# Shaping a minibinder against a bacterial PIN domain protein

The target is a bacterial PIN domain-containing protein, or possibly one domain of it. Its binding site spans several helices and neighboring loops, with a mixture of hydrophobic, polar and charged side chains.

Target sequence: MRIVISDSSCLIDLRKASLLDALLSLPYEFLIPNTLFEEELIKFTAAQKKDLIKRGLKVIDLPGEAVLRAQAHVGRLPKLSVHDGFAFALAENHPGCILLTGDNELRTAASEAKMEVHGILWVIDELHRNKIKPAAALLAVLQALSTDPTVRLPRKELAANIKVYAALK

The starting design is a helical minibinder of 83 residues: MQASQEPLDIVMKSNKQMLKDFKKAGEDELAKIVEKLIKLFKEKDYDQYKRTFIEFERLAEREGKDKWGEKYRGPGWRKHQYQ

The predicted pose of the binder on its target:
Amino acid sequence: MRIVISDSSCLIDLRKASLLDALLSLPYEFLIPNTLFEEELIKFTAAQKKDLIKRGLKVIDLPGEAVLRAQAHVGRLPKLSVHDGFAFALAENHPGCILLTGDNELRTAASEAKMEVHGILWVIDELHRNKIKPAAALLAVLQALSTDPTVRLPRKELAANIKVYAALK
Amino acid sequence: MQASQEPLDIVMKSNKQMLKDFKKAGEDELAKIVEKLIKLFKEKDYDQYKRTFIEFERLAEREGKDKWGEKYRGPGWRKHQYQ
Repeated sequence: MRIVISDSSCLIDLRKASLLDALLSLPYEFLIPNTLFEEELIKFTAAQKKDLIKRGLKVIDLPGEAVLRAQAHVGRLPKLSVHDGFAFALAENHPGCILLTGDNELRTAASEAKMEVHGILWVIDELHRNKIKPAAALLAVLQALSTDPTVRLPRKELAANIKVYAALK
Repeated sequence: MQASQEPLDIVMKSNKQMLKDFKKAGEDELAKIVEKLIKLFKEKDYDQYKRTFIEFERLAEREGKDKWGEKYRGPGWRKHQYQ
């Protein structure tokens, strides 16, 4: 089963879209660095975090040398956060993984390193392809995302996805 | 996993600069943790380095020091504040 490594930005947005349970139902192994899980999910309750683990999210204790690489990545790429560095370093330890992020700086860095990197629109397509959610439910999510100023998405890709799912409904 | 010399040089340079800045600013708790990071780096005790680095990040964030947040943790360090 392929590994998907998530940063906190994508999980936060998927929670707002009520898609966290659906994400974890996809046929992937989902990993998150312990530093992101413990430090960046500030509005997740202890019960919500426990439920994510119960549903299959694997919280990974980064090895010390990966923390050094994370710190070095931020020093080399100062637009990255330290937490972006942690996600990047974990992905380096899992060749062939998918990095799941909504952050443009992390996406650019991952793409330059030849990592497969995706955002929420890919998740929506996966949920439809795997028959986890019907097209009507995914259309409603896309429309809500299009009007939410706290969610930063590529507008042309979002509009194209809305058009596709509207035709399927 | 191979450790190249360039990442190690970046980490030590950053830690030395943080220590200098925290001492100048009177940030005694942050300076003490960075001294421990430098010691653990020289000893190549990377597992304890990781634990100490996480303690450092928690203290720096809890202290709410905006001038330290972007300078040492990158410009997006507070992006999750608007969850």

All structures and effects on binding are computed, so they are plausible estimates rather than measurements. Each mutant is compared with the working design, the best variant up to that point.

## 1. Gln2→Pro

Gln2→Pro weakens predicted binding. The glutamine, in the binder's first helix, only grazes target Glu65, yet the mutant cannot be placed reliably on the target. So faint a contact explains little, although proline may disturb the local backbone. Gln2 stays.

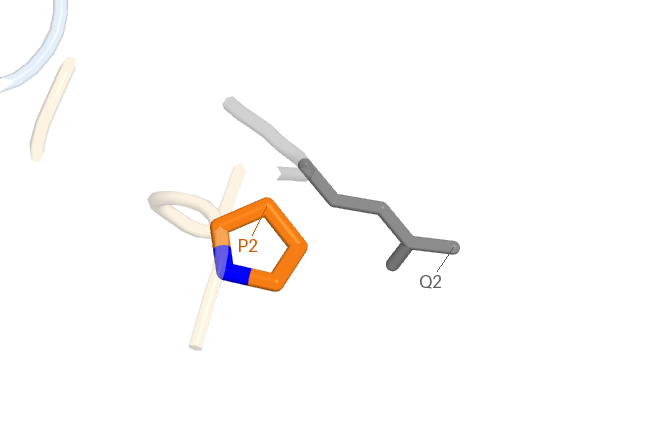
Gln2→Pro, with the old side chain gray and the new one orange; target residues, blue in other close-ups, are too distant to appear. These views use one predicted model apiece and draw its polar contacts as dashes; some don't hold up in repeat predictions, and the text doesn't count them.

## 2. Tyr46→Val

With Tyr46→Val, predicted binding is weaker. Tyrosine in binder helix 3 rests against target Gly64 and Leu68, whereas valine leaves the binder's placement uncertain. The short, branched side chain probably cannot cover the same surface, and Tyr46 is retained.

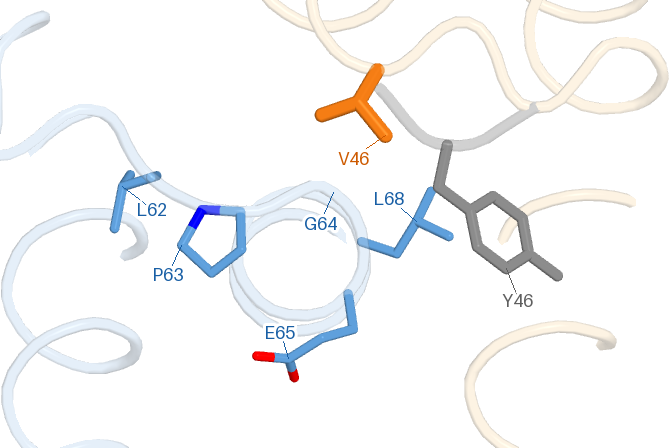
Tyr46→Val beside target Gly64, Glu65 and Leu68.

## 3. Lys50→Met

Predicted binding becomes much weaker with Lys50→Met. This helix 3 lysine forms a salt bridge with target Asp61, donates a hydrogen bond to the Leu62 backbone and lies against Val67. The mutant has no dependable binding arrangement. Methionine offers similar length without the charged tip, suggesting that the polar interactions matter. Lys50 stays.

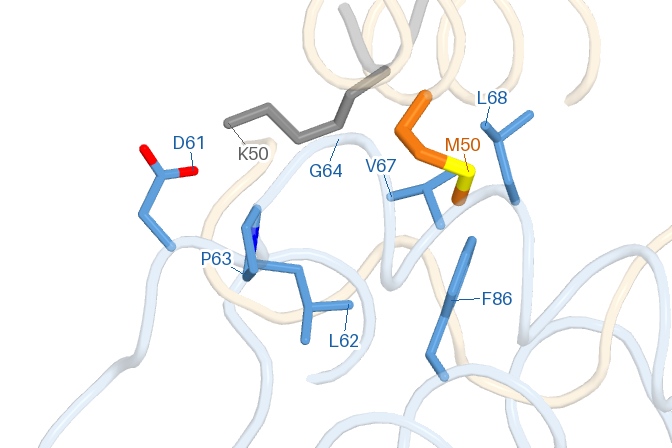
Lys50→Met, overlaid on the earlier design's pose, near target Asp61, Leu62 and Val67.

## 4. Pro75→Met

Pro75→Met strengthens predicted binding. The proline, in a binder loop, touches target Lys79, while methionine only brushes target Gln71 and Val82.

Elsewhere, binder Glu57 gains a hydrogen bond to target His83, and binder Glu61 no longer sits near the like charge of target Glu39. Binder Ile54, however, loses target Thr35, and binder Arg73 loses its backbone hydrogen bond with target Val82. The benefit may come from this rearrangement more than from methionine's own contacts. Met75 enters the working design.

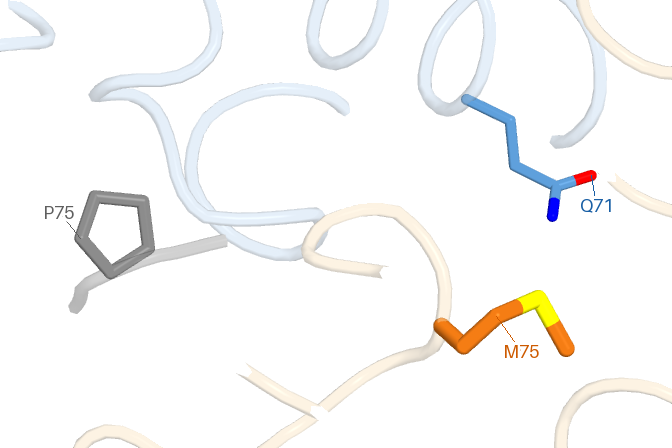
Pro75→Met near target Gln71, with the old binder overlaid on the new pose.

## 5. Tyr49→Gln

The Tyr49→Gln mutant has weaker predicted binding. Glutamine preserves the hydrogen bond from helix 3 to target Gln71 but gives up the ring's packing against Leu68. Despite new contacts elsewhere, binder Lys50 loses its bond to target Leu62, and binder Phe53 loses target Val67 and Phe86. The ring appears to help seat its neighbors, and Tyr49 remains.

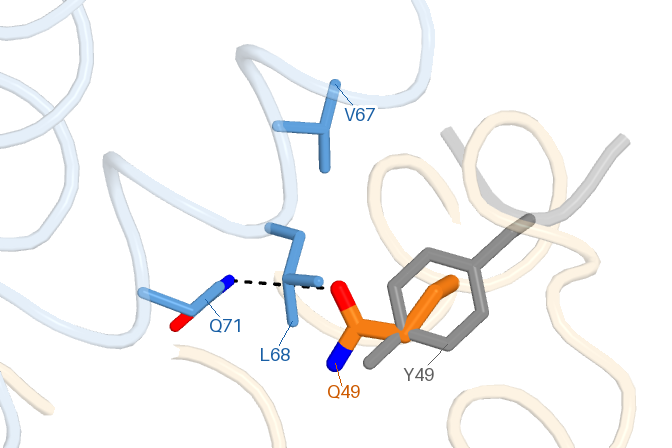
Tyr49→Gln with target Val67, Leu68 and Gln71.

## 6. Lys79→Leu

Lys79→Leu makes predicted binding much weaker. In the working design, this lysine of binder helix 5 has only a glancing contact with target Glu40, yet leucine yields no reliable complex. That contact does not explain so large an effect, though a positive charge may suit the acidic surroundings. The binder keeps its lysine.

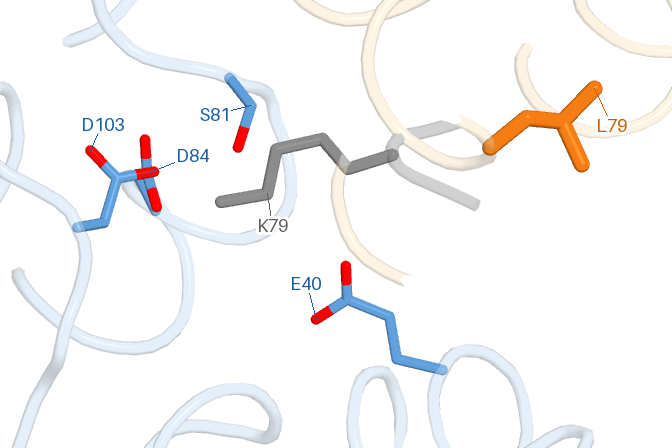
Binder Lys79→Leu near target Glu40, Asp84 and Asp103.

## 7. Gln81→Asp

Predicted binding is essentially unchanged by Gln81→Asp. Glutamine in helix 5 just reaches target Arg152, and aspartate makes no persistent contact. The position seems to contribute little, and the mutation is not carried forward.

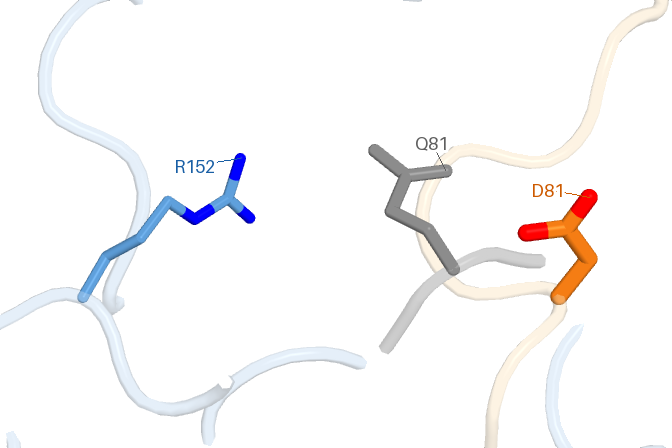
Gln81→Asp near target Arg152.

## 8. Arg73→Leu

With Arg73→Leu, predicted binding is stronger. Arginine in helix 4 lies against target Pro78 and Lys79 and hydrogen-bonds to their backbone. Leucine instead packs against target Val82 and restores the backbone-to-backbone hydrogen bond with it.

Binder Ile10 and Ile54 also gain contact with target Gly75 and Thr35, respectively. The improved fit apparently outweighs the return of binder Glu61 to the vicinity of target Glu39. Leu73 joins Met75 in the working design.

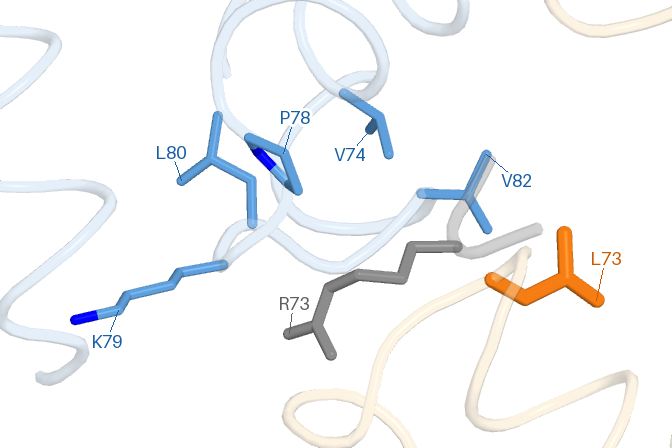
Arg73→Leu alongside target Pro78, Lys79 and Val82.

## 9. Phe53→Val

Phe53→Val sharply weakens predicted binding. From helix 3, the phenyl ring nestles among target Val67, Gln71, Val82 and Phe86. Valine merely skims Gln71 and Val82, probably leaving this largely hydrophobic patch underfilled. New contacts elsewhere do not compensate, so Phe53 is kept.

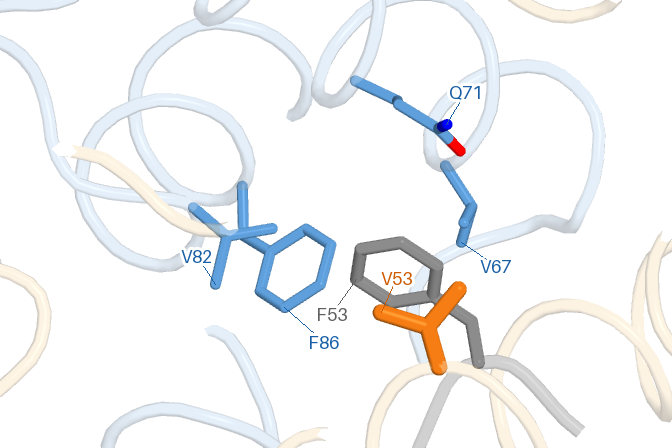
Phe53→Val among target Val67, Gln71, Val82 and Phe86.

## 10. Tyr49→Thr

Much weaker predicted binding follows from Tyr49→Thr. Threonine scarcely reaches target Val67 and loses both the Leu68 packing and the Gln71 hydrogen bond. Binder Lys50 and Phe53 shed the same contacts as with glutamine at this position. Glutamine's milder penalty may reflect its surviving hydrogen bond or greater helix preference, although the two mutants have different backgrounds. Tyr49 stays.

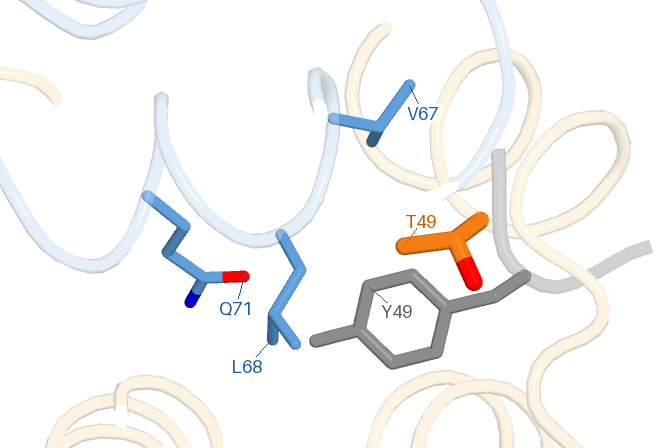
Tyr49→Thr facing target Val67, Leu68 and Gln71.

## 11. Lys79→Trp

For Lys79→Trp, predicted binding is much weaker. The binder's lysine has no lasting target contact at this stage, while tryptophan settles against target Glu40 and Ile42. Meanwhile, binder Gln83 loses target Ile12. Bulk may displace the binder's tail, but the similar result with leucine points to lost charge as a possible shared cause. The lysine is retained.

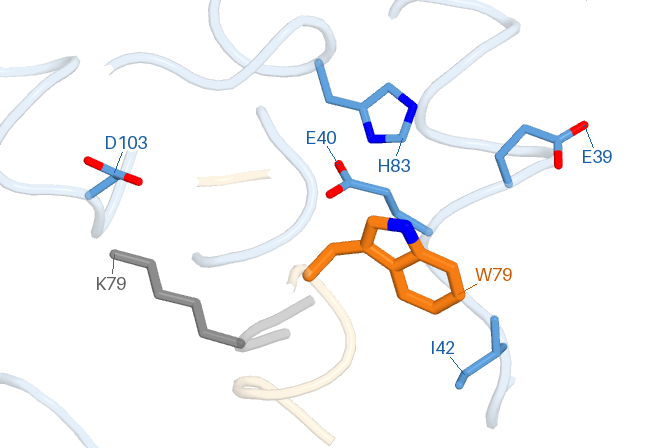
Binder Lys79→Trp near target Glu40, Ile42 and Asp103.

## 12. Lys50→Arg

Lys50→Arg gives weaker predicted binding. Arginine still touches target Val67 but makes neither the Asp61 salt bridge nor the Leu62 backbone hydrogen bond, and binder Ile54 loses target Thr35. Together with the methionine mutant, this suggests that the site needs a positive group with lysine's particular reach and shape. Lys50 remains.

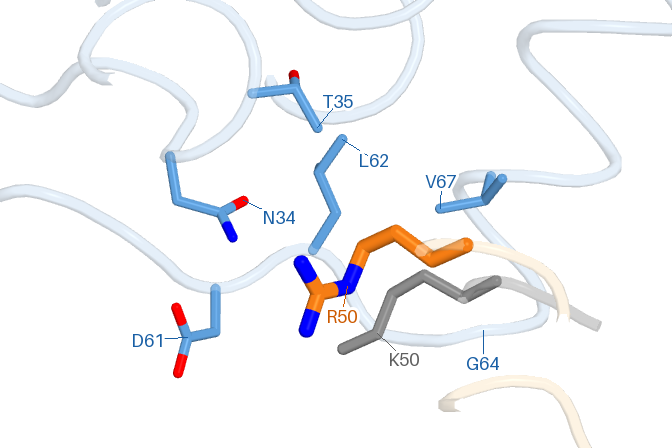
Lys50→Arg with target Thr35, Asp61, Leu62 and Val67.

## 13. Val11→Ile

Predicted binding weakens with Val11→Ile. Either side chain in helix 1 contacts target Leu68, Gln71 and Ala72, but the mutant loses a hydrogen bond between the backbone of binder Gln83 and target Lys43. The local contacts offer no explanation; the extra carbon may shift how the binder sits. Val11 is kept.

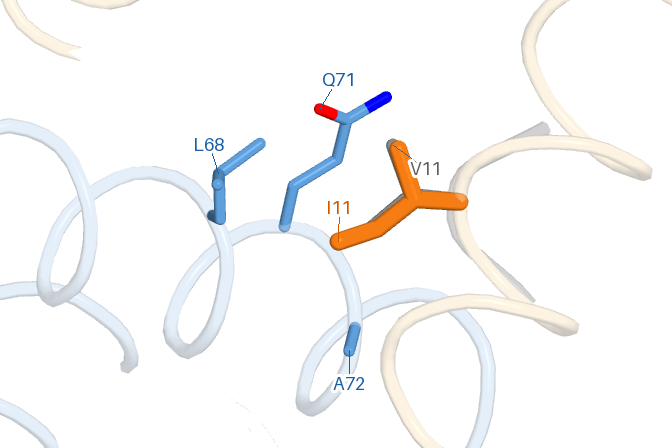
Val11→Ile against target Leu68, Gln71 and Ala72.

## 14. Glu57→Ile

The Glu57→Ile mutant has stronger predicted binding. Glutamate in helix 3 touches and hydrogen-bonds to target His83. Isoleucine instead meets target Val82 and Phe86, plausibly extending the hydrophobic cluster around binder Phe53.

Target His83 now hydrogen-bonds to the backbone of binder Trp77, while binder Met75 gains a backbone hydrogen bond with target Pro78 and packing against target Lys79. The close approach of binder Glu61 to target Glu39 also disappears. Ile57 enters the working design.

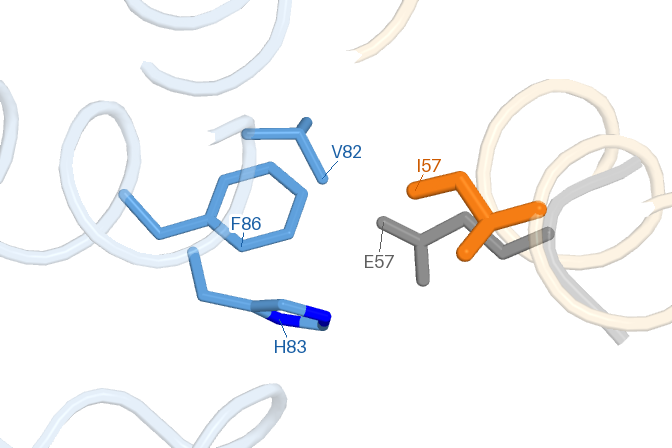
Glu57→Ile beside target Val82, His83 and Phe86.

## 15. Asn15→Asp

Asn15→Asp leaves predicted binding weaker. Both residues hydrogen-bond from helix 1 to target Gln71, so the contacts do not account for the difference. A charged group may be more costly to withdraw from water than a neutral amide. Asn15 stays.

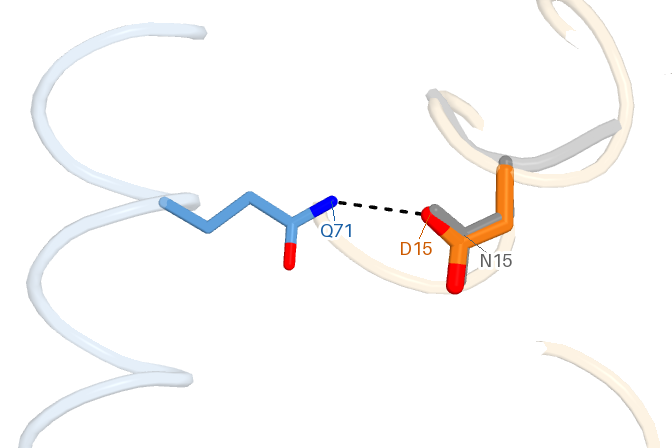
Asn15→Asp next to target Gln71.

## What the target wants from a binder

The best design carries Glu57→Ile/Arg73→Leu/Pro75→Met, and its predicted binding is much stronger than that of the start, with a confidently modelled interface.

Final sequence: MQASQEPLDIVMKSNKQMLKDFKKAGEDELAKIVEKLIKLFKEKDYDQYKRTFIEFIRLAEREGKDKWGEKYLGMGWRKHQYQ

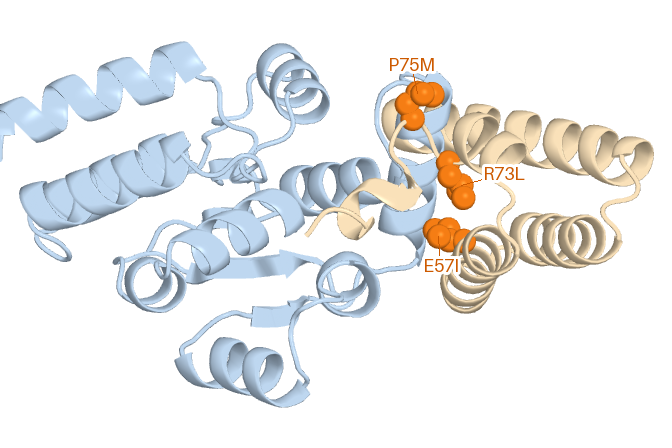
The final complex, with the target pale blue, the binder pale orange and side chains that differ from the start as orange spheres.

The predictions favor an interface built on binder helix 3. Aromatic Tyr46 and Tyr49 cover target Leu68, while Phe53 and hydrophobic Ile57 share target Val82 and Phe86. Beside this packing, binder Lys50 engages target Asp61 and the Leu62 backbone, and the neutral side chains of binder Asn15 and Tyr49 hydrogen-bond to target Gln71.

Further along the binder, the predictions favor leucine at 73 and methionine at 75, which combine nonpolar packing with backbone hydrogen bonds. They also favor lysine at 79, which pairs with target Asp84 in the final model.

The binder changes they disfavor are smaller replacements for the helix 3 aromatics, methionine or arginine at 50, hydrophobic residues at 79, proline at 2, extra bulk at 11 and negative charge at 15.